Researcher: The target is the membrane-bound lysozyme inhibitor of c-type lysozyme from Pseudomonadota.

Target sequence: MRQMRQSRARSEGGAALLWALTLVTAGPSVAAAPWPFEGVWDCEVGTFTFTGSDYDSGEAPMPIVDIAPEGDTFTLTFEDDYQLSLAMNPDGTMTWFSPVSGDSFLCRRTP

Starting antibody Fv, numbered sequentially along each chain: VH: EVQLQQSGPELVKPGASVKMSCKASGYPFSNYDMHWVKQKPGQGLEWIGYIFPLSGKTKYNEKFKGKATLTSDKSSSTAYMELSSLTSEDSAVYYCARGTRMKYWGQGTLVTVSA VL: DIVMTQSPATLSVTPGDRVSLSCRASQSIDNYLHWYRQKSHESPRLLIKYASTLLSGIPSRFSGSGSGSDFTLSINSVEPEDVGVYYCQNPGYDPLTFGSGTKLEIK

Here is the predicted structure of the unmutated complex.
């Protein structure tokens, strides 16, 4: 049950403009660009859905309290300080990691 | 409202095994580790281990390896602990508590080992 | 294993007293220290997380301080409802361990 300190920022990879601009118009008062981990993923043990505000592993949505980006890795914090780590891989897959259990799942975006 | 409802008291003989349950409601059961804690009468708290229901992965306090077995059933949102080869030293109240910070606790299951 | 040593074992007080409960870890645990209170015939209740952060719904008369290996839980004006046994906990270093407890009682 070790915790990693993280800071909040929007993701900025070598192609950050590409992912940010595909979902966010430059108009006034628009919603923030979607995070790279948003979507529906096949994660070995089930289908996991991430939005800007929720994570759902197939039971019920878990509200995301904080998102701490560090490069291509995002630490999500939930109720009662529970955390997950999401690492965006170069091949378009995502590594889901629990610092609590040490479990790691390879996730593939579903069509 | 997170709730952890534990199974009722057990009176068992030395050498037997007992399996108790902790039924969770009010939160996504599989995504939070479930801890088990022992408290002998009039004494302090002793951590047994946890299970992470999403994967079934467990971690045990070395003191309880071979004594306690932690399992879970995601479809019923229930965690289980089995205690084997019971002795009088196993007579205690056993709590389940949801991690990471053990903010939510069950009401406890009293196990009495008596010849 | 990290041994959590609490003192005193029993603390008898009058309502309105300011009290301090000590918890010492056998090695540095940074701020990874939680405080619980257990009332008679009840489950433990988390009061303070990470040495000093009060949980929502815990009265402001409770406070926590310390880091490293020496920690204190303080109650600035004890009320009768505060009776119980107080436990500190190492919640992060394997294996998780609890202190032996400080029993707070009213004279």
């Amino acid at each position: 049950m070790r915790q990693m300190r993280q800071s909040r920022a929007r993701s900025e990879g070598g192609a950050a403009l590409l992912w940010a601009l595909t979902l966010v118009t430059a108009g006034p008062s628009v919603a923030a660009a979607p995070w790279p981990f948003e979507g529906v993923w096949d994660c070995e043990v089930g289908t996991f859905t991430f939005t800007g505000s929720d994570y759902d592993s197939g039971e019920a949505p878990m509200p995301i309290v904080d998102i701490a980006p560090e490069g291509d890795t995002f630490t999500l914090t939930f109720e009662d300080d529970y955390q997950l780590s999401l690492a965006m891989n170069p091949d378009g897959t995502m590594t889901w990691f629990s610092p609590v259990s040490g479990d790691s799942f390879l996730c593939r975006r579903t069509p | 409202e997170v709730q952890l409802q534990q199974s009722g008291p057990e009176l068992v003989k030395p050498g037997a095994s007992v399996k108790m349950s902790c039924k969770a409601s009010g939160y996504p059961f599989s995504n939070y580790d479930m801890h088990w804690v022992k408290q002998k009468p009039g004494q302090g708290l002793e951590w047994i281990g946890y299970i992470f229901p999403l994967s079934g992965k467990t971690k045990y306090n070395e003191k309880f390896k071979g004594k306690a077995t932690l399992t879970s059933d995601k479809s019923s949102s229930t965690a289980y602990m089995e205690l084997s080869s019971l002795t009088s030293e196993d007579s205690a109240v056993y709590y389940c508590a949801r991690g990471t910070r053990m903010k939510y606790w069950g009401q406890g299951t009293l196990v009495t080992v008596s010849a | 294993d990290i041994v959590m040593t609490q003192s005193p074992a029993t603390l008898s007080v009058t309502p309105g007293d300011r009290v301090s409960l000590s918890c010492r870890a056998s090695q540095s645990i940074d701020n990874y220290l939680h405080w619980y209170r257990q009332k008679s015939h009840e489950s433990p209740r988390l009061l303070i997380k990470y040495a000093s952060t009060l949980l929502s719904g815990i009265p402001s008369r409770f406070s926590g301080s310390g880091s490293g290996s020496d920690f204190t839980l303080s109650i600035n004006s004890v009320e009768p409802e505060d009776v119980g046994v107080y436990y500190c906990q190492n919640p992060g270093y394997d294996p998780l361990t609890f202190g032996s407890g400080t029993k707070l009682e009213i004279k």

Modeller: Every structure and outcome here comes from prediction, and none has been measured.

Researcher: What does H:Y32→H + L:L96→W do? In the first heavy-chain loop, CDR-H1, the tyrosine lies against target M62 and Y82 and hydrogen-bonds to the E79 backbone. The light-chain leucine has no stable contact.

Modeller: Predicted affinity falls. Histidine keeps the packing but loses the hydrogen bond, and target E79 also loses its links to H:R98 and H:Y104. The tryptophan makes no lasting contact. Weaker anchoring of E79 is a plausible cause, though the changes aren't separated.

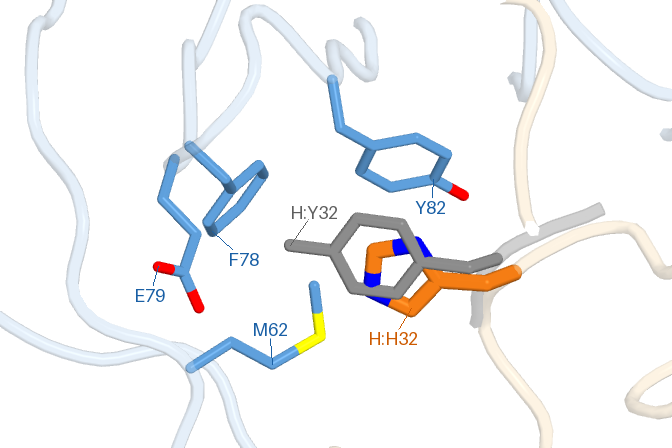
H:Y32→H near target M62, E79 and Y82, with the old side chain gray, the new one orange and target residues blue. In every panel, a dashed line is a polar contact in that particular model; some don't hold up in repeat predictions, and the text doesn't count them.

Researcher: And H:N31→L + H:L54→F? The asparagine hydrogen-bonds to target Y55, S57 and Y82 and touches M62. The leucine, in CDR-H2, rests on V45, F48, W96 and F105.

Modeller: The pair is predicted to be severely damaging, and the mutant has no reliable docking position. Leucine cannot make asparagine's side-chain hydrogen bonds, and phenylalanine may crowd the hydrophobic patch. Either could be responsible.

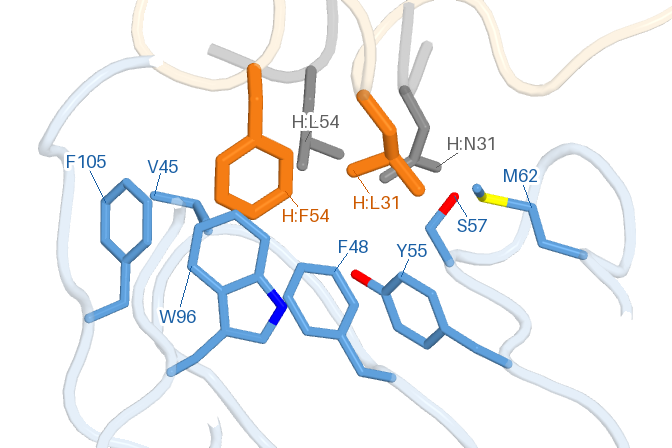
H:N31→L + H:L54→F amid target V45, F48, Y55, S57, M62, W96 and F105.

Researcher: What about H:L54→D alone, at that same hydrophobic patch?

Modeller: Predicted affinity falls sharply, and again the complex cannot be placed with confidence. Burying a carboxylate among nonpolar side chains strips away its water with little in return, which probably explains the loss.

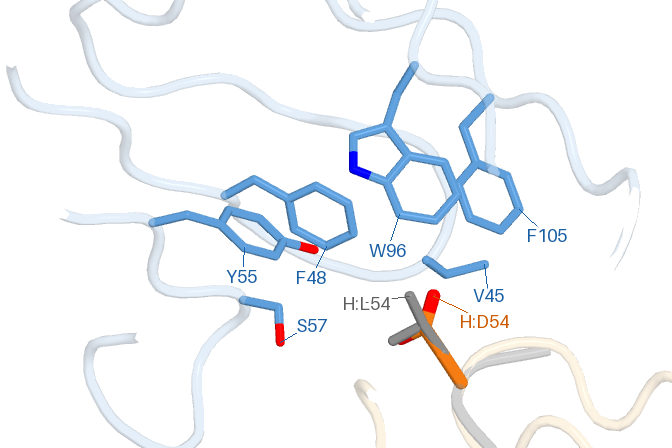
H:L54→D laid onto the earlier design's pose, near target V45, F48, W96 and F105.

Researcher: How does H:Y32→A fare, replacing the ring that meets target M62, E79 and Y82?

Modeller: It is predicted to be very damaging. Alanine has no sustained contact, and H:R98 loses its salt bridge to target E79. Other residues add bonds to D80, but these apparently cannot replace the ring's packing and the hold on E79.

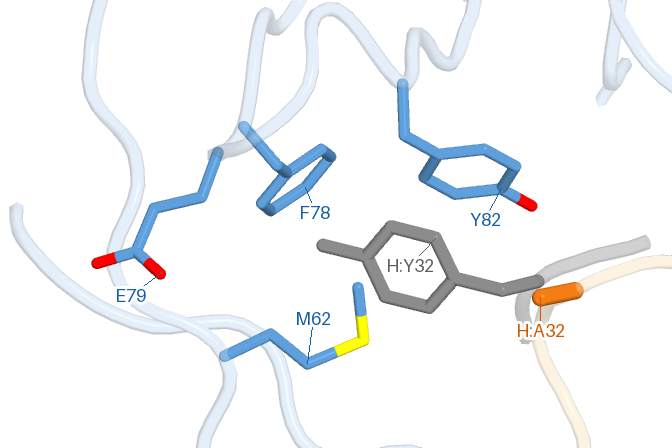
H:Y32→A beside target M62, F78, E79 and Y82.

Researcher: Take H:S30→R + L:K49→R. The serine bonds to target E59 through both backbone and side chain, while the framework lysine forms a salt bridge with D81.

Modeller: Predicted affinity drops. L:R49 preserves the salt bridge. H:R30 keeps the backbone bond, but its side chain merely leans on target E59. Losing the serine's hydrogen bond may be the cost, and placing a positive charge near an acid does not guarantee a salt bridge.

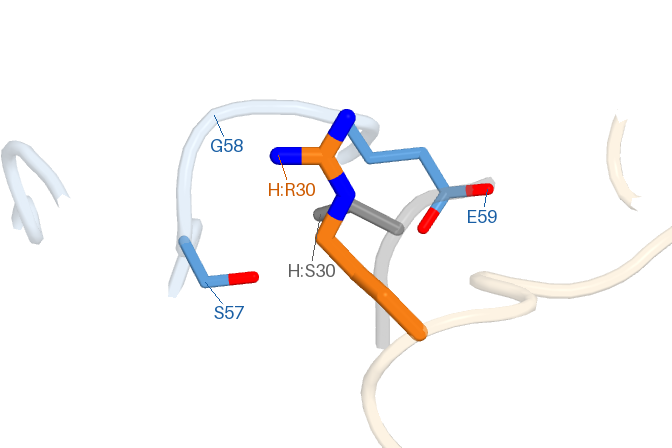
H:S30→R beside target S57, G58 and E59.

Researcher: What happens with H:F52→Q + H:S55→Q in CDR-H2? The phenylalanine contacts target Y82, W96, S101 and D103, and the serine hydrogen-bonds to D103.

Modeller: A steep fall in affinity is predicted, with no trustworthy arrangement of the complex. Long, flexible amides may fit poorly against this surface, but there are no dependable contacts to show which one matters.

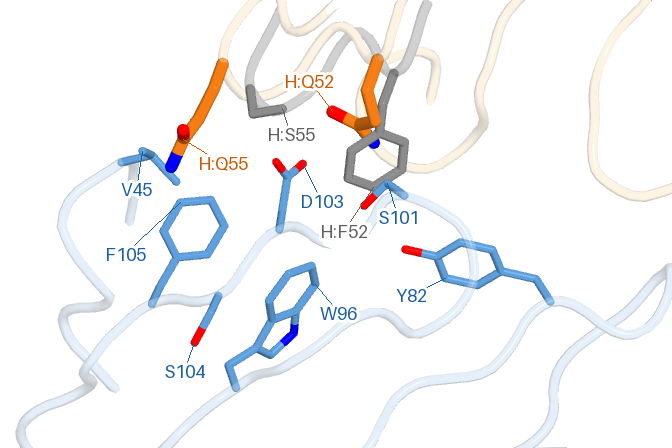
H:F52→Q + H:S55→Q near target Y82, W96, S101, D103 and F105.

Researcher: And H:F29→L? That CDR-H1 phenylalanine only grazes target E59.

Modeller: Predicted affinity rises, making this mutant the current lead. The backbone of H:L29 now hydrogen-bonds to target E59. Since the side chain isn't the bonding partner, it may act by subtly repositioning the loop.

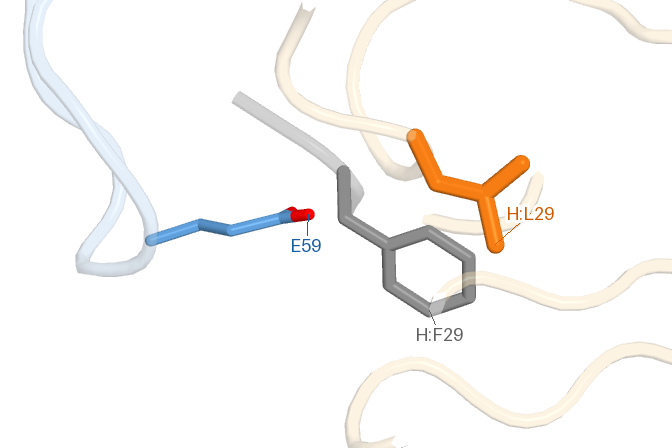
H:F29→L beside target E59.

Researcher: On that lead, what does H:R98→P do? This CDR-H3 arginine forms salt bridges with target E79 and D80.

Modeller: The change is predicted to be highly damaging and leaves the binding geometry uncertain. Proline removes the positive charge facing those acids, and its constrained backbone may also distort the base of the loop.

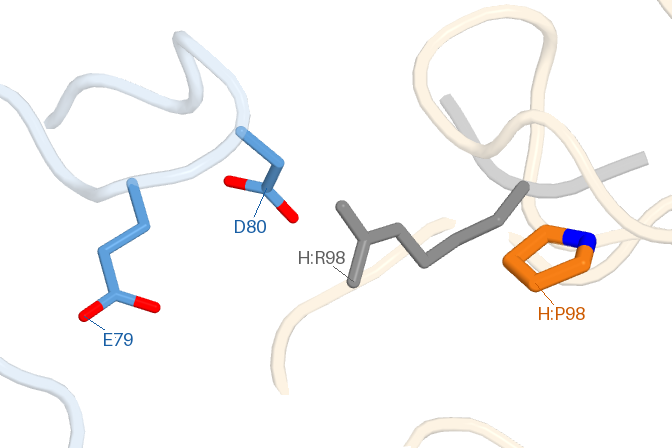
H:R98→P opposite target E79 and D80.

Researcher: Consider H:Y50→H + L:P91→F. The tyrosine brushes target V100 and S101, and the proline has no regular partner on the target.

Modeller: Both together are predicted to be tolerated, with about the same affinity, so the current lead stays. Histidine just reaches target V100, phenylalanine stays out of steady contact, and H:K57 stops packing on S101. These contacts seem to contribute little here.

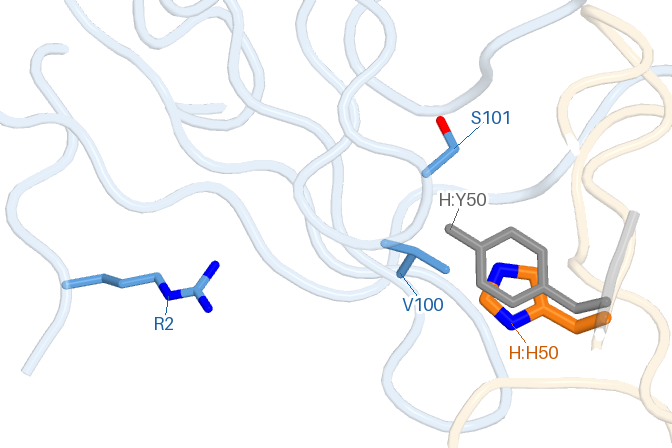
H:Y50→H near target R2, V100 and S101.

Researcher: What about H:P28→M + H:T100→I? The CDR-H1 proline sits against target E59 and M62, and the CDR-H3 threonine against target V100.

Modeller: Predicted affinity falls a long way. The packing survives and methionine adds target A60, but the backbone bond from H:L29 to E59 disappears. Proline's rigidity or threonine's hydroxyl may matter more than added hydrophobic surface, and this pair cannot distinguish them.

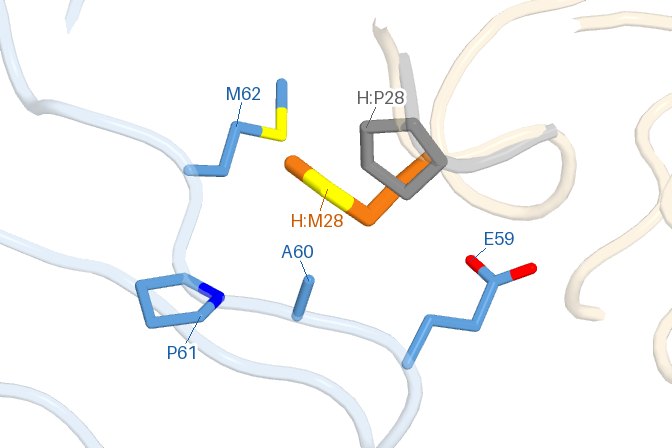
H:P28→M alongside target E59, A60, P61 and M62.

Researcher: How about H:Y104→S + L:P91→V? The CDR-H3 tyrosine touches and hydrogen-bonds to target E79, whereas the proline lacks a steady contact.

Modeller: Predicted affinity is essentially unchanged, and the mutant isn't carried forward. Neither new residue engages the target consistently, and H:K103 loses its salt bridge to E79. However, H:Y32 gains a hydrogen bond to that glutamate, which may compensate.

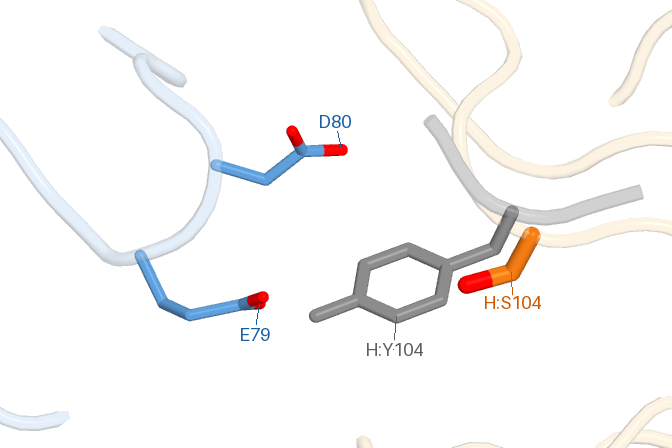
H:Y104→S near target E79 and D80.

Researcher: And H:R98→M + L:Y93→A? The arginine pairs with target E79 and D80, while the CDR-L3 tyrosine makes no persistent contact.

Modeller: This combination is predicted to be damaging. Neither replacement holds on to the target, and extra packing by H:Y27 and H:P28 doesn't make up the difference. Methionine has much of arginine's length without its charge, so the missing salt bridges are the likeliest cause, although the light-chain change may contribute.

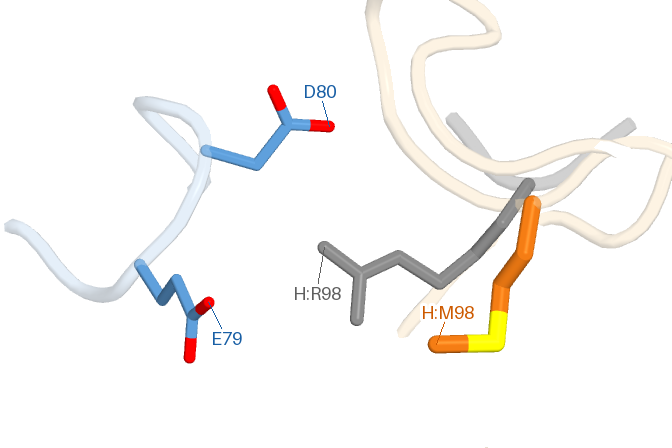
H:R98→M opposite target E79 and D80.

Researcher: What does H:N31→W do, in place of the asparagine that bonds to target Y55, S57 and Y82?

Modeller: Predicted affinity falls markedly. Tryptophan lies against target P61 and M62 and makes none of those hydrogen bonds. H:P28 loses M62 and H:K103 loses its bridge to E79, although other contacts form. The position seems to suit a small polar group better than a bulky ring.

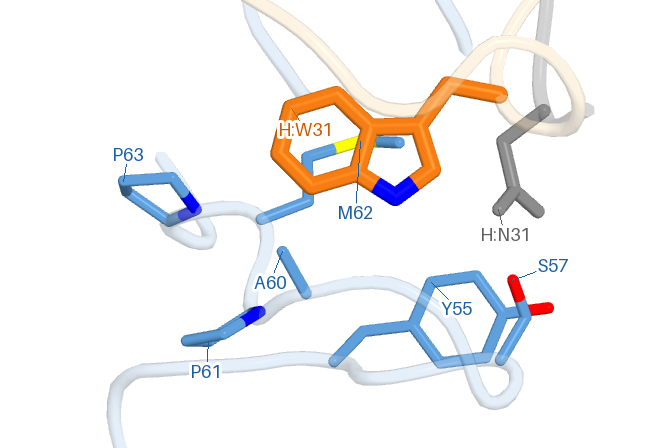
H:N31→W among target Y55, S57, P61 and M62.

Researcher: Then H:N31→D + H:R101→T? Besides that same asparagine, this replaces a CDR-H3 arginine that rests on target D80 and D81 and forms a salt bridge with D81.

Modeller: The pair is predicted to be advantageous and becomes the current lead. Aspartate, close to asparagine in shape, keeps the bond to target S57 and the packing on M62. Threonine only skims D80 and D81. H:L54 gains contact with S57, while H:K103 loses its bridge to E79. With several polar contacts gone, the gain has no clear explanation, and neither change can take the credit alone.

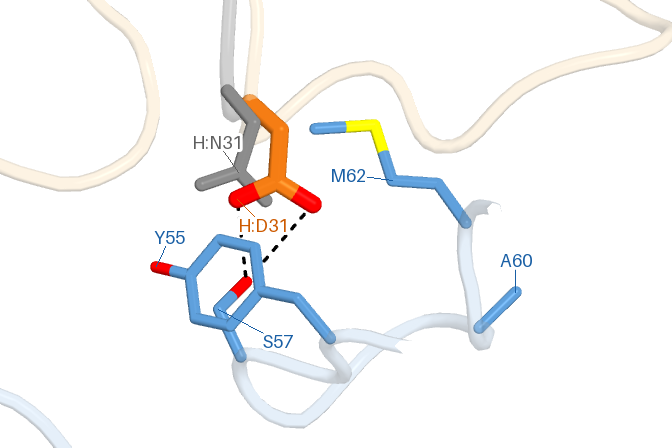
H:N31→D near target Y55, S57, A60 and M62.

Researcher: What of H:L29→F + H:F52→S? The leucine's backbone bonds to target E59, and the phenylalanine lies against Y82, W96 and S101.

Modeller: Predicted affinity rises, and this mutant takes over as the current lead. The restored H:F29 keeps the E59 bond, so that bond doesn't require leucine. H:S52 hydrogen-bonds to target D103, H:L54 gains packing on F105, and H:D33 and H:Y50 shift from V100 to S101. A small hydroxyl may let CDR-H2 settle more snugly, though its effect isn't isolated.

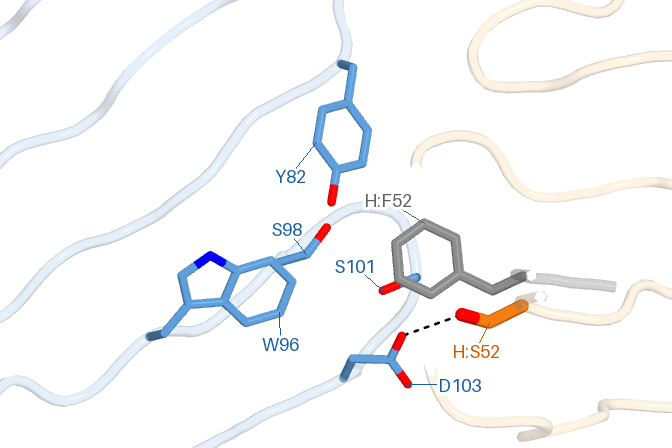
H:F52→S near target Y82, W96, S101 and D103.

Researcher: And H:S30→T + H:S55→I? The first serine bonds to target E59, and the second bonds to D103 and touches F105.

Modeller: Predicted affinity drops heavily. Threonine keeps the E59 bonds and adds one to S57. Isoleucine meets target V45 and F105 but cannot bond to D103, and H:S52 loses its bond there too. H:K57 gains a salt bridge to D103, yet this doesn't rescue the mutant. Disruption of the serine network is the more likely culprit.

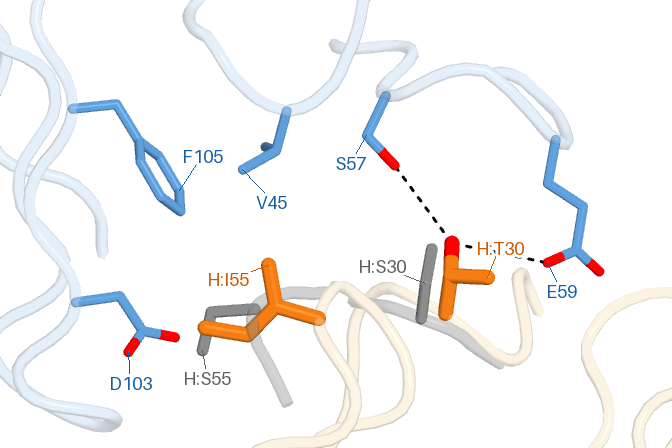
H:S30→T + H:S55→I near target V45, S57, E59, D103 and F105.

Researcher: What does H:F29→I do, where the backbone bonds to target E59?

Modeller: It is predicted to be strongly damaging. The bond remains, and the only contact lost is H:T100's packing on target D81, which hardly explains so large a drop. Unlike leucine and phenylalanine, isoleucine branches right beside the backbone, so it may fit poorly within the loop.

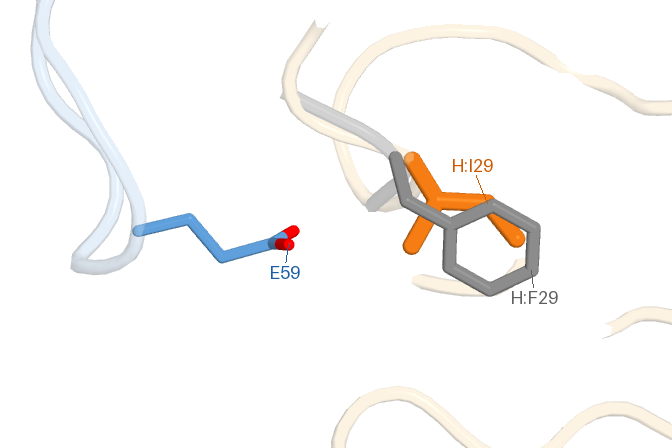
H:F29→I near target E59, with the old binder laid onto the new pose.

Researcher: Which design comes out best overall?

Modeller: The current lead, which differs from the start by H:N31→D + H:F52→S + H:R101→T. Its predicted affinity is far higher, and its interface is modelled with confidence.

Its sequence: VH: EVQLQQSGPELVKPGASVKMSCKASGYPFSDYDMHWVKQKPGQGLEWIGYISPLSGKTKYNEKFKGKATLTSDKSSSTAYMELSSLTSEDSAVYYCARGTTMKYWGQGTLVTVSA VL: DIVMTQSPATLSVTPGDRVSLSCRASQSIDNYLHWYRQKSHESPRLLIKYASTLLSGIPSRFSGSGSGSDFTLSINSVEPEDVGVYYCQNPGYDPLTFGSGTKLEIK

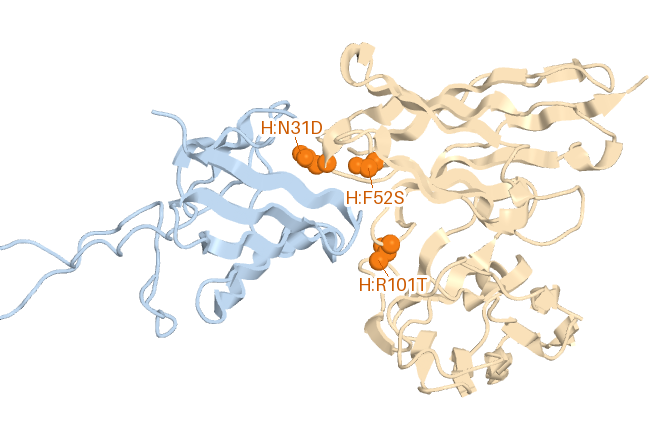
The whole final complex, with the target pale blue, the binder pale orange and side chains that differ from the start as orange spheres.

Researcher: So what does this target want from a binder?

Modeller: The predictions favor an interface carried mostly by the heavy chain. The target's hydrophobic patch of V45, F48, W96 and F105 suits leucine at H:54, with serines at H:52 and H:55 bonding to nearby D103. The stretch from S57 to M62 suits proline at H:28 and small polar residues at H:30 and H:31. Tyrosine at H:32 covers target M62 and Y82 and bonds to E79.

The target's acidic E79, D80 and D81 pair with H:R98, H:K103 and L:K49, with the clearest evidence for the arginine. Positive charge isn't needed everywhere, since the threonines at H:100 and H:101 hydrogen-bond to D80 in the best design.

The predictions argue against an acid at H:54, a bulky ring at H:31, shrinking H:32, isoleucine at H:29 and removing the charge at H:98. Replacing H:P28, H:S30, H:S55 or H:T100 also looks risky, though that evidence comes only from paired changes.